# Nanobody design against a DUF424 family protein

Target, a DUF424 family protein from a Candidatus Woesearchaeota archaeon: MRCVRSKTSCKIIYIIKIYARLLSHTMMIVKIHKCPDGRKVIAVCDPDVLGKKFEKGELQLDLTTDFYKGEEKDKDELLAEIRKGSCNVNIAGKKSVAFFVESKIIEEDNIIEVDGVPHAQAVIIMDD

Starting nanobody (VHH), numbered sequentially along the chain: EVQLVESGGGLVQAGGSLRLSCVASGITKLTVNMAWYRQPPGNERDWVATINYNRPLYADSVKGRFTVSRDNAKNTLYLQMNSLEPEDTATYYCWDQQRLIWGQGTLVTVSS

Co-folded model of the target and the binder:
């Protein structure tokens, strides 16, 4: 925490740091699917879209299945899991997709929208 | 009730091509996420390709040779396999990722 020459400036900087930490603690629902080849598929979604179906034409985004039904993880826990090895990520929901864009794991042109719900997939390759 | 049935496998010489199909039944709509996996004889099942709506992703070993596509009106996923090599010999499986449903597989044998 950096304190400047006045109490108000110190409070503003402290509030900004608290706000940044609150953003870093956004909870996502994370399910890890281990494939027989050792590769993982990591499903990530927002809590408020879990258990719902969304439709786009003749296709659907279906979050009612066990594919997305995982455990709450914060940003740091999720990144730690991603860093363990190469994986495919499957992401649904405004907050979860925004996190992956902010982390530079996906780009905005990789995002589709299904009935107002953003959704993306990416391949993450780790050199281990 | 929901079933995925692969077809189009067979014996082909190296350098040849095959097109695999995966037809979904017992559902009215495919999900946006479908995938192809393959299991070489005596080995574990490997990822081949994923399609997210109309955006494909490929394993490095097949990139440039294989093309995944879909026909949503027919509830069908395709895998076009070109420039086949003996290392592509495997049983190929279709996966509805979000429903966690696998097909029963179609065997592809590539002879040298």
């Amino acid at each position: 925490m950096r304190c400047v020459r006045s109490k108000t400036s110190c409070k503003i900087i402290y509030i900004i740091k608290i706000y940044a930490r609150l953003l870093s603690h956004t909870m996502m629902i994370v399910k890890i699917h281990k494939c027989p080849d050792g590769r993982k598929v990591i499903a990530v979604c927002d809590p408020d879209v879990l258990g719902k179906k969304f439709e786009k034409g003749e296709l659907q985004l279906d979050l009612t299945t066990d594919f997305y039904k995982g455990e709450e993880k914060d940003k740091d826990e999720l990144l730690a899991e991603i860093r363990k090895g190469s994986c495919n990520v499957n992401i649904a929901g405004k907050k979860s997709v925004a996190f992956f864009v902010e982390s530079k794991i996906i780009e905005e042109d990789n995002i589709i929208e299904v009935d107002g719900v953003p959704h993306a997939q990416a391949v993450i390759i780790m050199d281990d | 009730e929901v079933q995925l049935v692969e077809s189009g496998g067979g014996l082909v010489q190296a350098g040849g091509s095959l097109r695999l199909s995966c037809v979904a039944s017992g559902i009215t709509k495919l999900t946006v996420n479908m995938a192809w996996y393959r299991q070489p004889p005596g080995n574990e099942r490997d990822w081949v390709a994923t399609i997210n709506y109309n955006r494909p992703l490929y394993a490095d070993s097949v990139k440039g040779r294989f093309t995944v596509s879909r026909d949503n009106a027919k509830n069908t996923l395709y895998l076009q396999m070109n420039s086949l090599e003996p290392e592509d010999t495997a049983t190929y499986y279709c996966w509805d990722q979000q429903r966690l449903i696998w097909g029963q597989g179609t065997l592809v044998t590539v002879s040298s």

The site consists mostly of target strands. Initially, the binder's CDR1 runs along target Glu58 to Leu61, CDR2 reaches Ile112, His119 and Gln121, and CDR3 meets the helical Phe67 and Tyr68. All structures and outcomes here are computed, with nothing measured in the lab.

## 1. K29R and N33Y

With K29R and N33Y in CDR1, predicted affinity is far lower than for the starting design. Binder Lys29 forms a salt bridge with target Glu55, and Asn33 hydrogen-bonds to target Asn90 and His119. The variant cannot be placed reliably. Arginine keeps the charge, so crowding by tyrosine is a plausible but unproven cause.

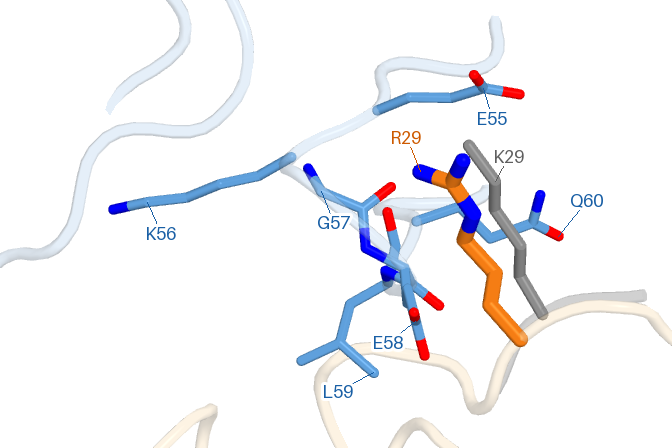
K29R laid onto the earlier pose by target Glu55 to Gln60, with the old side chain gray, the new orange and target residues blue. The close-ups each come from a single predicted structure, whose polar contacts are dashed; the text counts only contacts that most of the models share.

## 2. T31S and R55K

For the T31S and R55K variant, binding probably improves. In CDR2, Lys55 keeps arginine's hydrogen bond to the target's Asp109 backbone and its contact with Asn110, and adds Ile112, which may suit lysine's flexible hydrocarbon stem. CDR1 position 31 only grazes the target either way. Both swaps are kept.

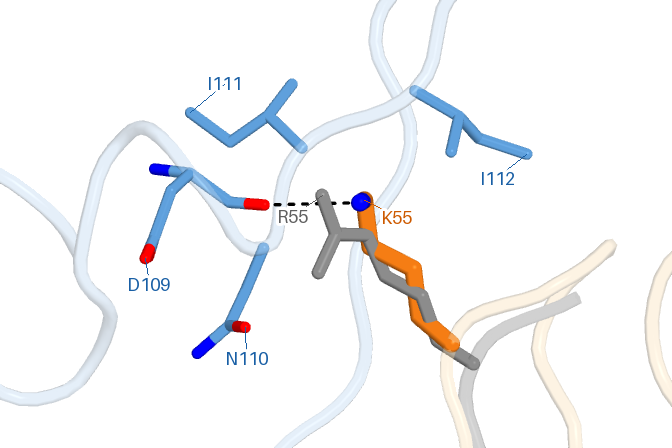
R55K beside target Asp109 to Ile112.

## 3. Y53F and Q98N

If we introduce Y53F and Q98N, we expect looser binding. In CDR2, Phe53 retains tyrosine's contacts with target Leu59 and Ile112. In CDR3, the shorter Asn98 loses glutamine's contact with target Leu61 and its hydrogen bond to the Asp62 backbone, so lost reach is the likelier explanation. Neither swap is kept.

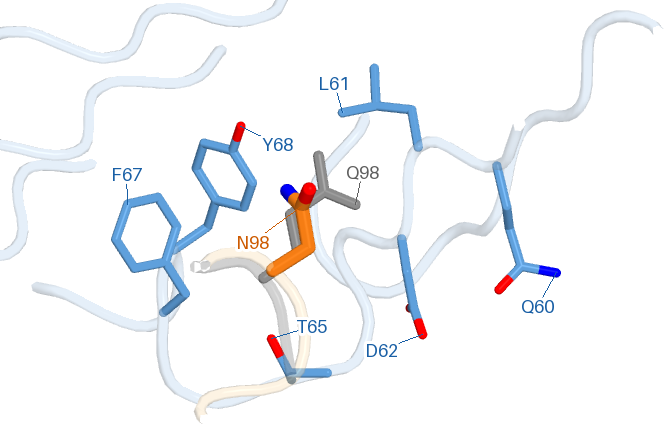
Q98N near target Leu61, Asp62 and Thr65.

## 4. S31R and N52K

With S31R and N52K, the modelled interface binds far worse. Binder Ser31 only skims target Gln60, while Asn52 in CDR2 hydrogen-bonds to target His119 and touches Gln121. The variant has no dependable placement, so we cannot tell which long, positive side chain is poorly accommodated. Both are dropped.

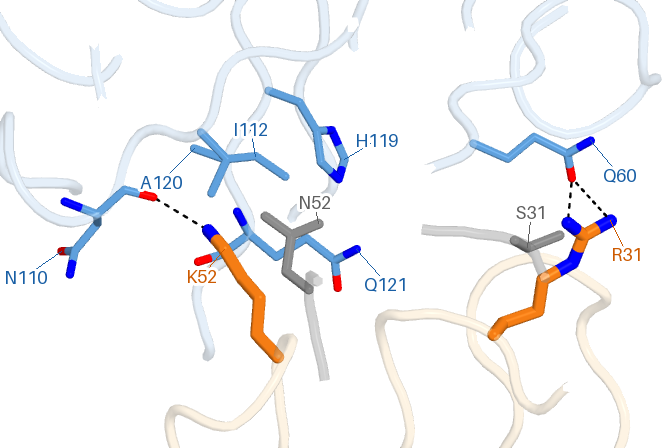
N52K and S31R with target Gln60, His119 and Gln121.

## 5. L30F and N52L

The complex bearing L30F and N52L is likely far tighter than with the best design so far. Where Leu30 made only glancing contact, Phe30 lies against target Leu59 and pairs its backbone with Glu58 and Gln60. Leu52 trades asparagine's hydrogen bond for packing across target Ile112, His119, Ala120 and Gln121, suggesting that this patch favors nonpolar cover. Both swaps carry forward.

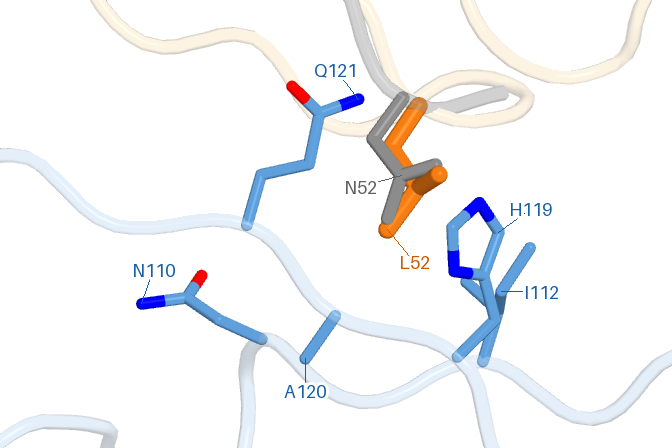
N52L against target Ile112 and His119 to Gln121.

## 6. V32P and L57I

V32P with L57I gives similar predicted affinity. Binder Val32 contacts target Leu59 to Leu61 and pairs its backbone with Gln60. Proline, which has no backbone NH, instead rests against target His119, while Ile57 in CDR2 keeps Gln121 but loses Ala122.

The binder shifts: Lys29 loses its salt bridge, while Asn33 and framework Tyr37 gain hydrogen bonds. These changes may cancel out, and neither swap is kept.

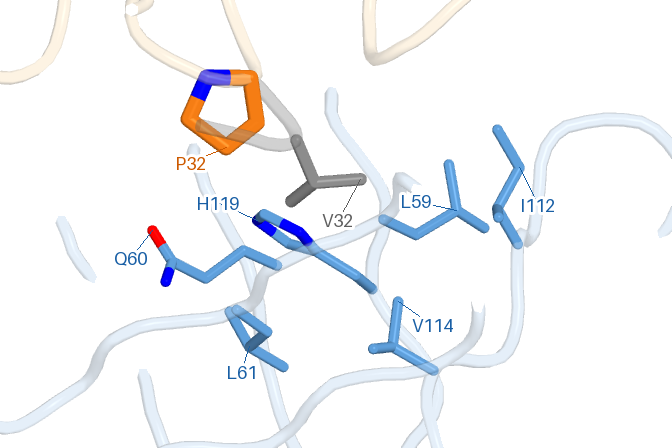
V32P with target Leu59 to Leu61 and His119.

## 7. N33I and L57I

For the N33I and L57I variant, binding probably persists unchanged. Binder Ile33 gives up asparagine's hydrogen bond to target His119 and leans on Gln121, apparently an even trade. Ile57 touches target Gln121 and Ala122 as leucine does. The round 5 design remains the best so far.

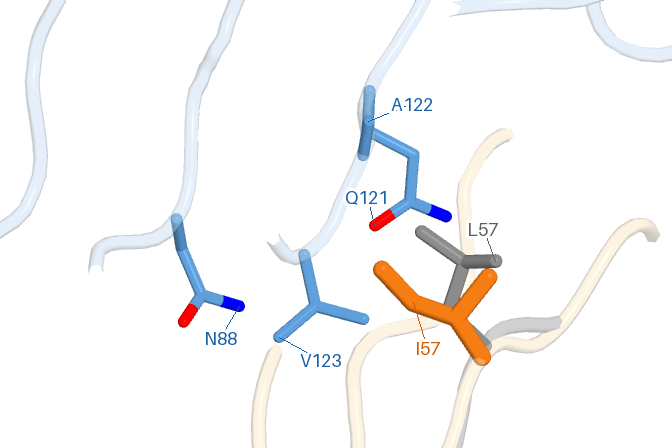
L57I beside target Gln121 and Ala122.

## 8. F30L, N33I and L57I

If we introduce F30L, N33I and L57I, we expect much looser binding. The last two were neutral together in round 7, which points to F30L. Leu30 loses phenylalanine's contact with target Leu59 and its backbone pairing, and binder Lys29 loses its salt bridge. The aromatic ring probably steadies CDR1 in this pose. The variant is dropped.

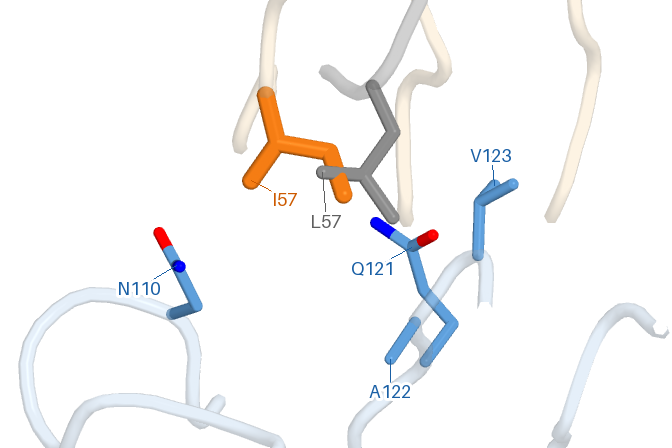
L57I near target Gln121 to Val123.

## 9. L52F and L100K

With L52F and L100K, the interface is predicted to bind far worse. Binder Phe52 touches the same target residues as leucine, though its bulk may disturb the fit. In CDR3, Leu100 sits against target His33, Asp66 and Phe67, whereas Lys100 only brushes His33. A charged tip probably suits this partly aromatic surface poorly. Neither swap is kept.

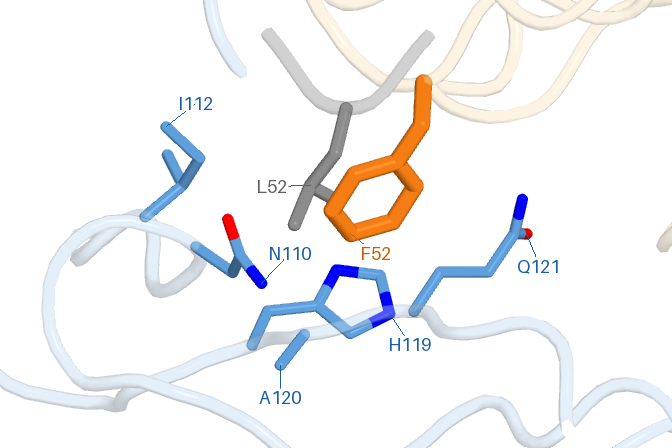
L52F against target Ile112 and His119 to Gln121.

## 10. Y53R and R99M

The complex bearing Y53R and R99M is likely far looser than with the best design so far. Binder Tyr53 covers target Lys56, Leu59 and Ile112, and Arg99 in CDR3 hydrogen-bonds to target Gln60. No reliable arrangement emerges for the variant. Placing a charge by a largely nonpolar patch could be costly, as could losing the hydrogen bond. Both swaps are discarded.

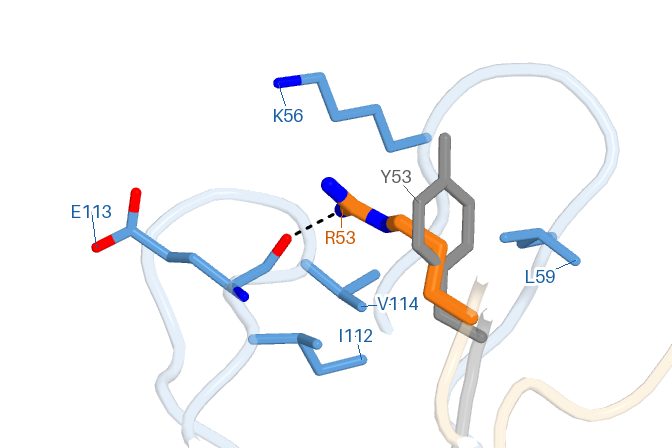
Y53R near target Lys56, Leu59 and Ile112.

## 11. N33R, L57A and L100N

N33R, L57A and L100N together give far lower predicted affinity, and are not kept. Arginine replaces a compact hydrogen-bond partner of target His119. The other swaps remove leucines that cover target Gln121 and Ala122, and His33, Asp66 and Phe67. The variant's position is too uncertain to separate crowding from lost packing.

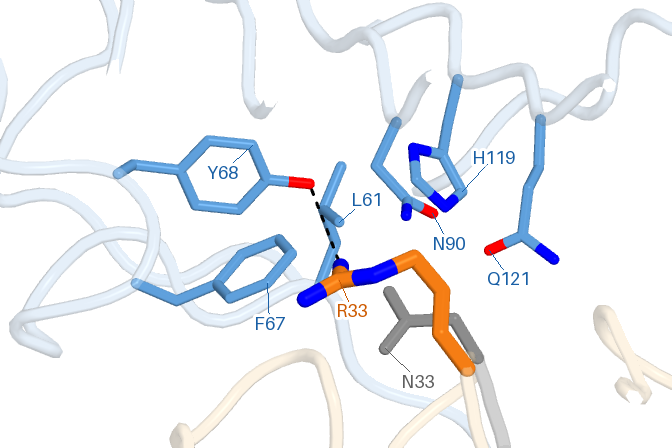
N33R near target Asn90, His119 and Gln121.

## 12. S31Y and L57R

For the S31Y and L57R variant, binding probably deteriorates sharply. Unlike the marginally engaged serine, binder Tyr31 hydrogen-bonds to target Asn90 and His119, but Asn33 loses its own bond to His119 and Phe30 leaves Leu59. Arg57 only grazes target Asn110 and Gln121, giving up leucine's packing. The new bonds apparently do not repay these losses, and both swaps are dropped.

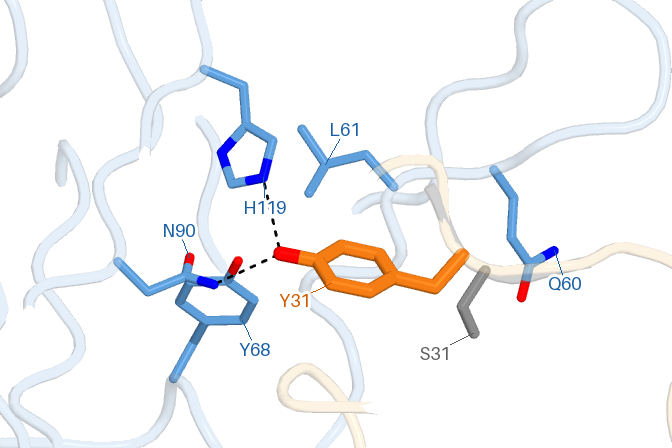
S31Y with target Asn90 and His119.

## 13. F30L, Q97N and Q98G

If we introduce F30L, Q97N and Q98G, we expect much looser binding. In CDR3, Gln97 touches target Phe67 and hydrogen-bonds to Asn90, while Gln98 bonds to the target backbone at Gln60 and Asp62. The variant has no trustworthy placement and is discarded. Shorter side chains may miss these partners, though round 8 suggests F30L alone could explain much of the loss.

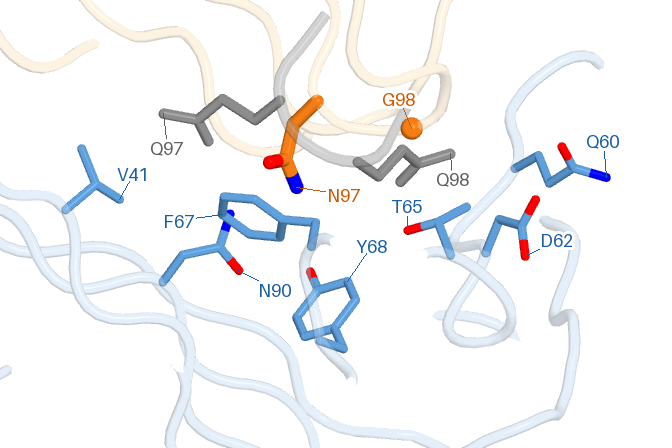
Q98G and Q97N laid onto the earlier pose near target Gln60, Asp62, Phe67 and Asn90.

## 14. T28S, V32P and N33I

With T28S, V32P and N33I, the modelled interface binds better. Binder Pro32 leaves the target's Leu59 to Leu61 strand for His119, and Ile33 trades asparagine's hydrogen bond for packing against Asn90 and Gln121. Position 28 makes no lasting contact either way.

The binder shifts, and Lys29 loses target Glu55. Binder Tyr37 now hydrogen-bonds to Asn88, while Tyr53 reaches Val114 and the Gln60 backbone. V32P and N33I were each neutral alongside L57I, so they may cooperate, although a role for T28S cannot be excluded. All three carry forward.

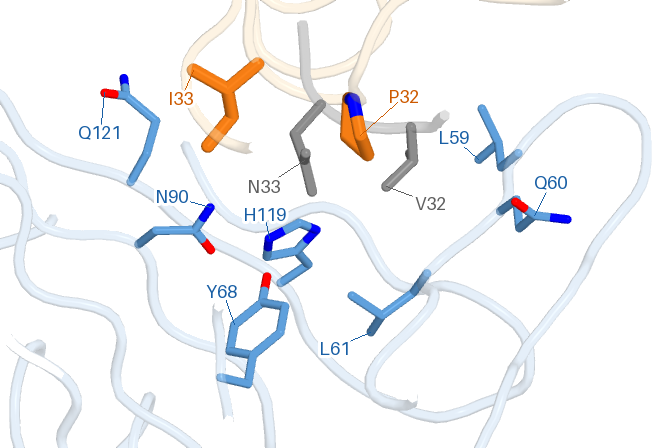
V32P and N33I with target Asn90, His119 and Gln121.

## 15. Y53P and L57V

The complex bearing Y53P and L57V is likely far looser than with the best design so far. Binder Tyr53 now spans target Leu59, Ile112, Val114 and His119, hydrogen-bonding to His119 and the Gln60 backbone. Proline keeps only Ile112, and the pose moves. Position 57 is peripheral with either residue, so losing tyrosine probably matters more. Neither swap is kept.

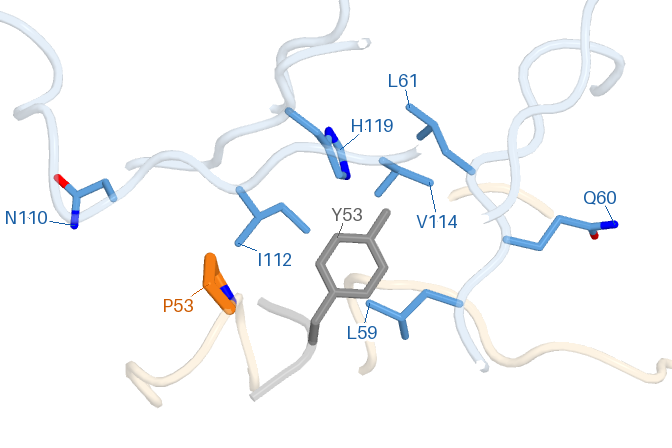
Y53P with target Leu59, Gln60, Ile112, Val114 and His119.

## 16. L52P and Y53F

L52P with Y53F gives far lower predicted affinity. Binder Pro52 gives up leucine's broad contact and merely skims target Gln121. Phe53 keeps Leu59 and Ile112 but, lacking a hydroxyl, loses tyrosine's hydrogen bonds. The binder shifts, and either swap could be responsible. Both are dropped.

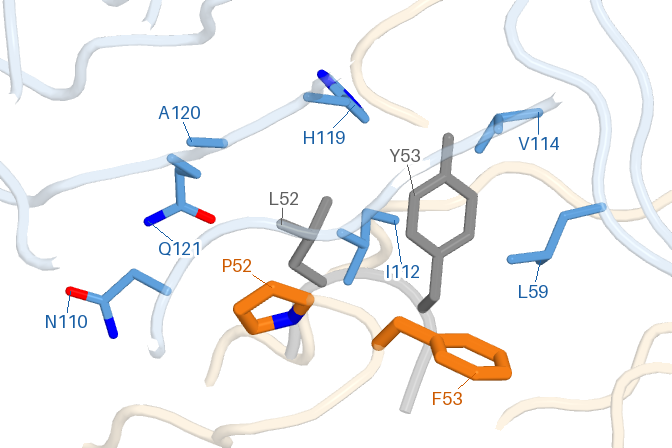
Y53F and L52P near target Leu59, Ile112 and Gln121.

## 17. P32D and Q97P

For the P32D and Q97P variant, binding probably deteriorates sharply. Binder Asp32 hydrogen-bonds to target His119, where proline had packed, while Tyr53 loses its bond to that histidine, perhaps through competition. Pro97 lacks glutamine's amide, loses the hydrogen bond to target Asn90 and only brushes Val41. Neither swap is kept.

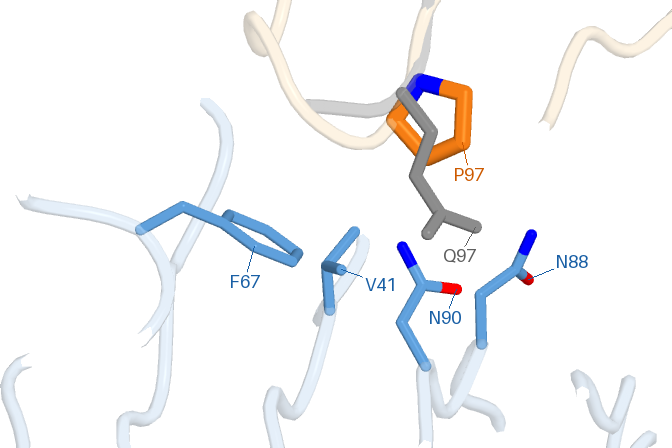
Q97P near target Val41 and Asn90.

## The final design

The best design overall comes from round 14: EVQLVESGGGLVQAGGSLRLSCVASGISKFSPIMAWYRQPPGNERDWVATILYNKPLYADSVKGRFTVSRDNAKNTLYLQMNSLEPEDTATYYCWDQQRLIWGQGTLVTVSS

It carries T28S, L30F, T31S, V32P, N33I, N52L and R55K. Its interface is confidently modelled, and it is predicted to bind far better than the start.

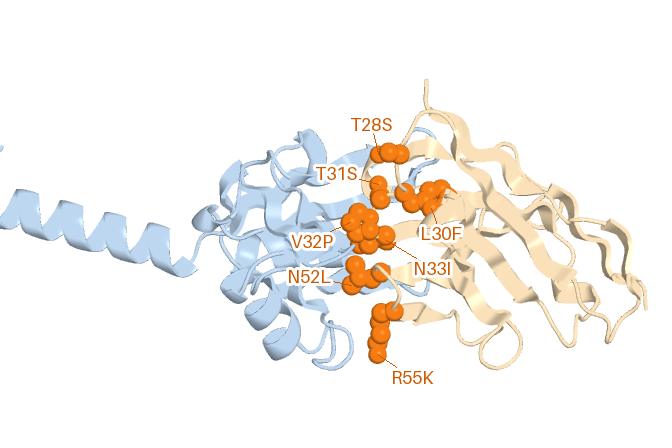
The final complex, with the target pale blue, the binder pale orange and side chains changed from the start as orange spheres.

## What this target wants

The predictions favor nonpolar cover over target Ile112, His119 and Gln121, supplied by binder Leu52, Pro32 and Ile33. Next to these, they favor tyrosine at 53, whose ring meets target Leu59 and Val114 and whose hydroxyl can hydrogen-bond. Lysine at 55 suits the edge by Asp109 and Asn110.

In CDR3, they favor glutamines at 97 and 98, reaching target Asn90 and Phe67 respectively, and leucine at 100 against His33. Binder Tyr37, Trp47, Trp95 and Trp102 extend the interface over target Arg39, Val41, Asn88, Val123 and Ile125. Phe30 mattered in the earlier pose, though it is not among the final contacts.

The predictions disfavor variants with large side chains at 31 or 33, long positive ones at 52, 53, 57 or 100, or proline at 52, 53 or 97. These swaps were all tested alongside others, so each warning is tentative.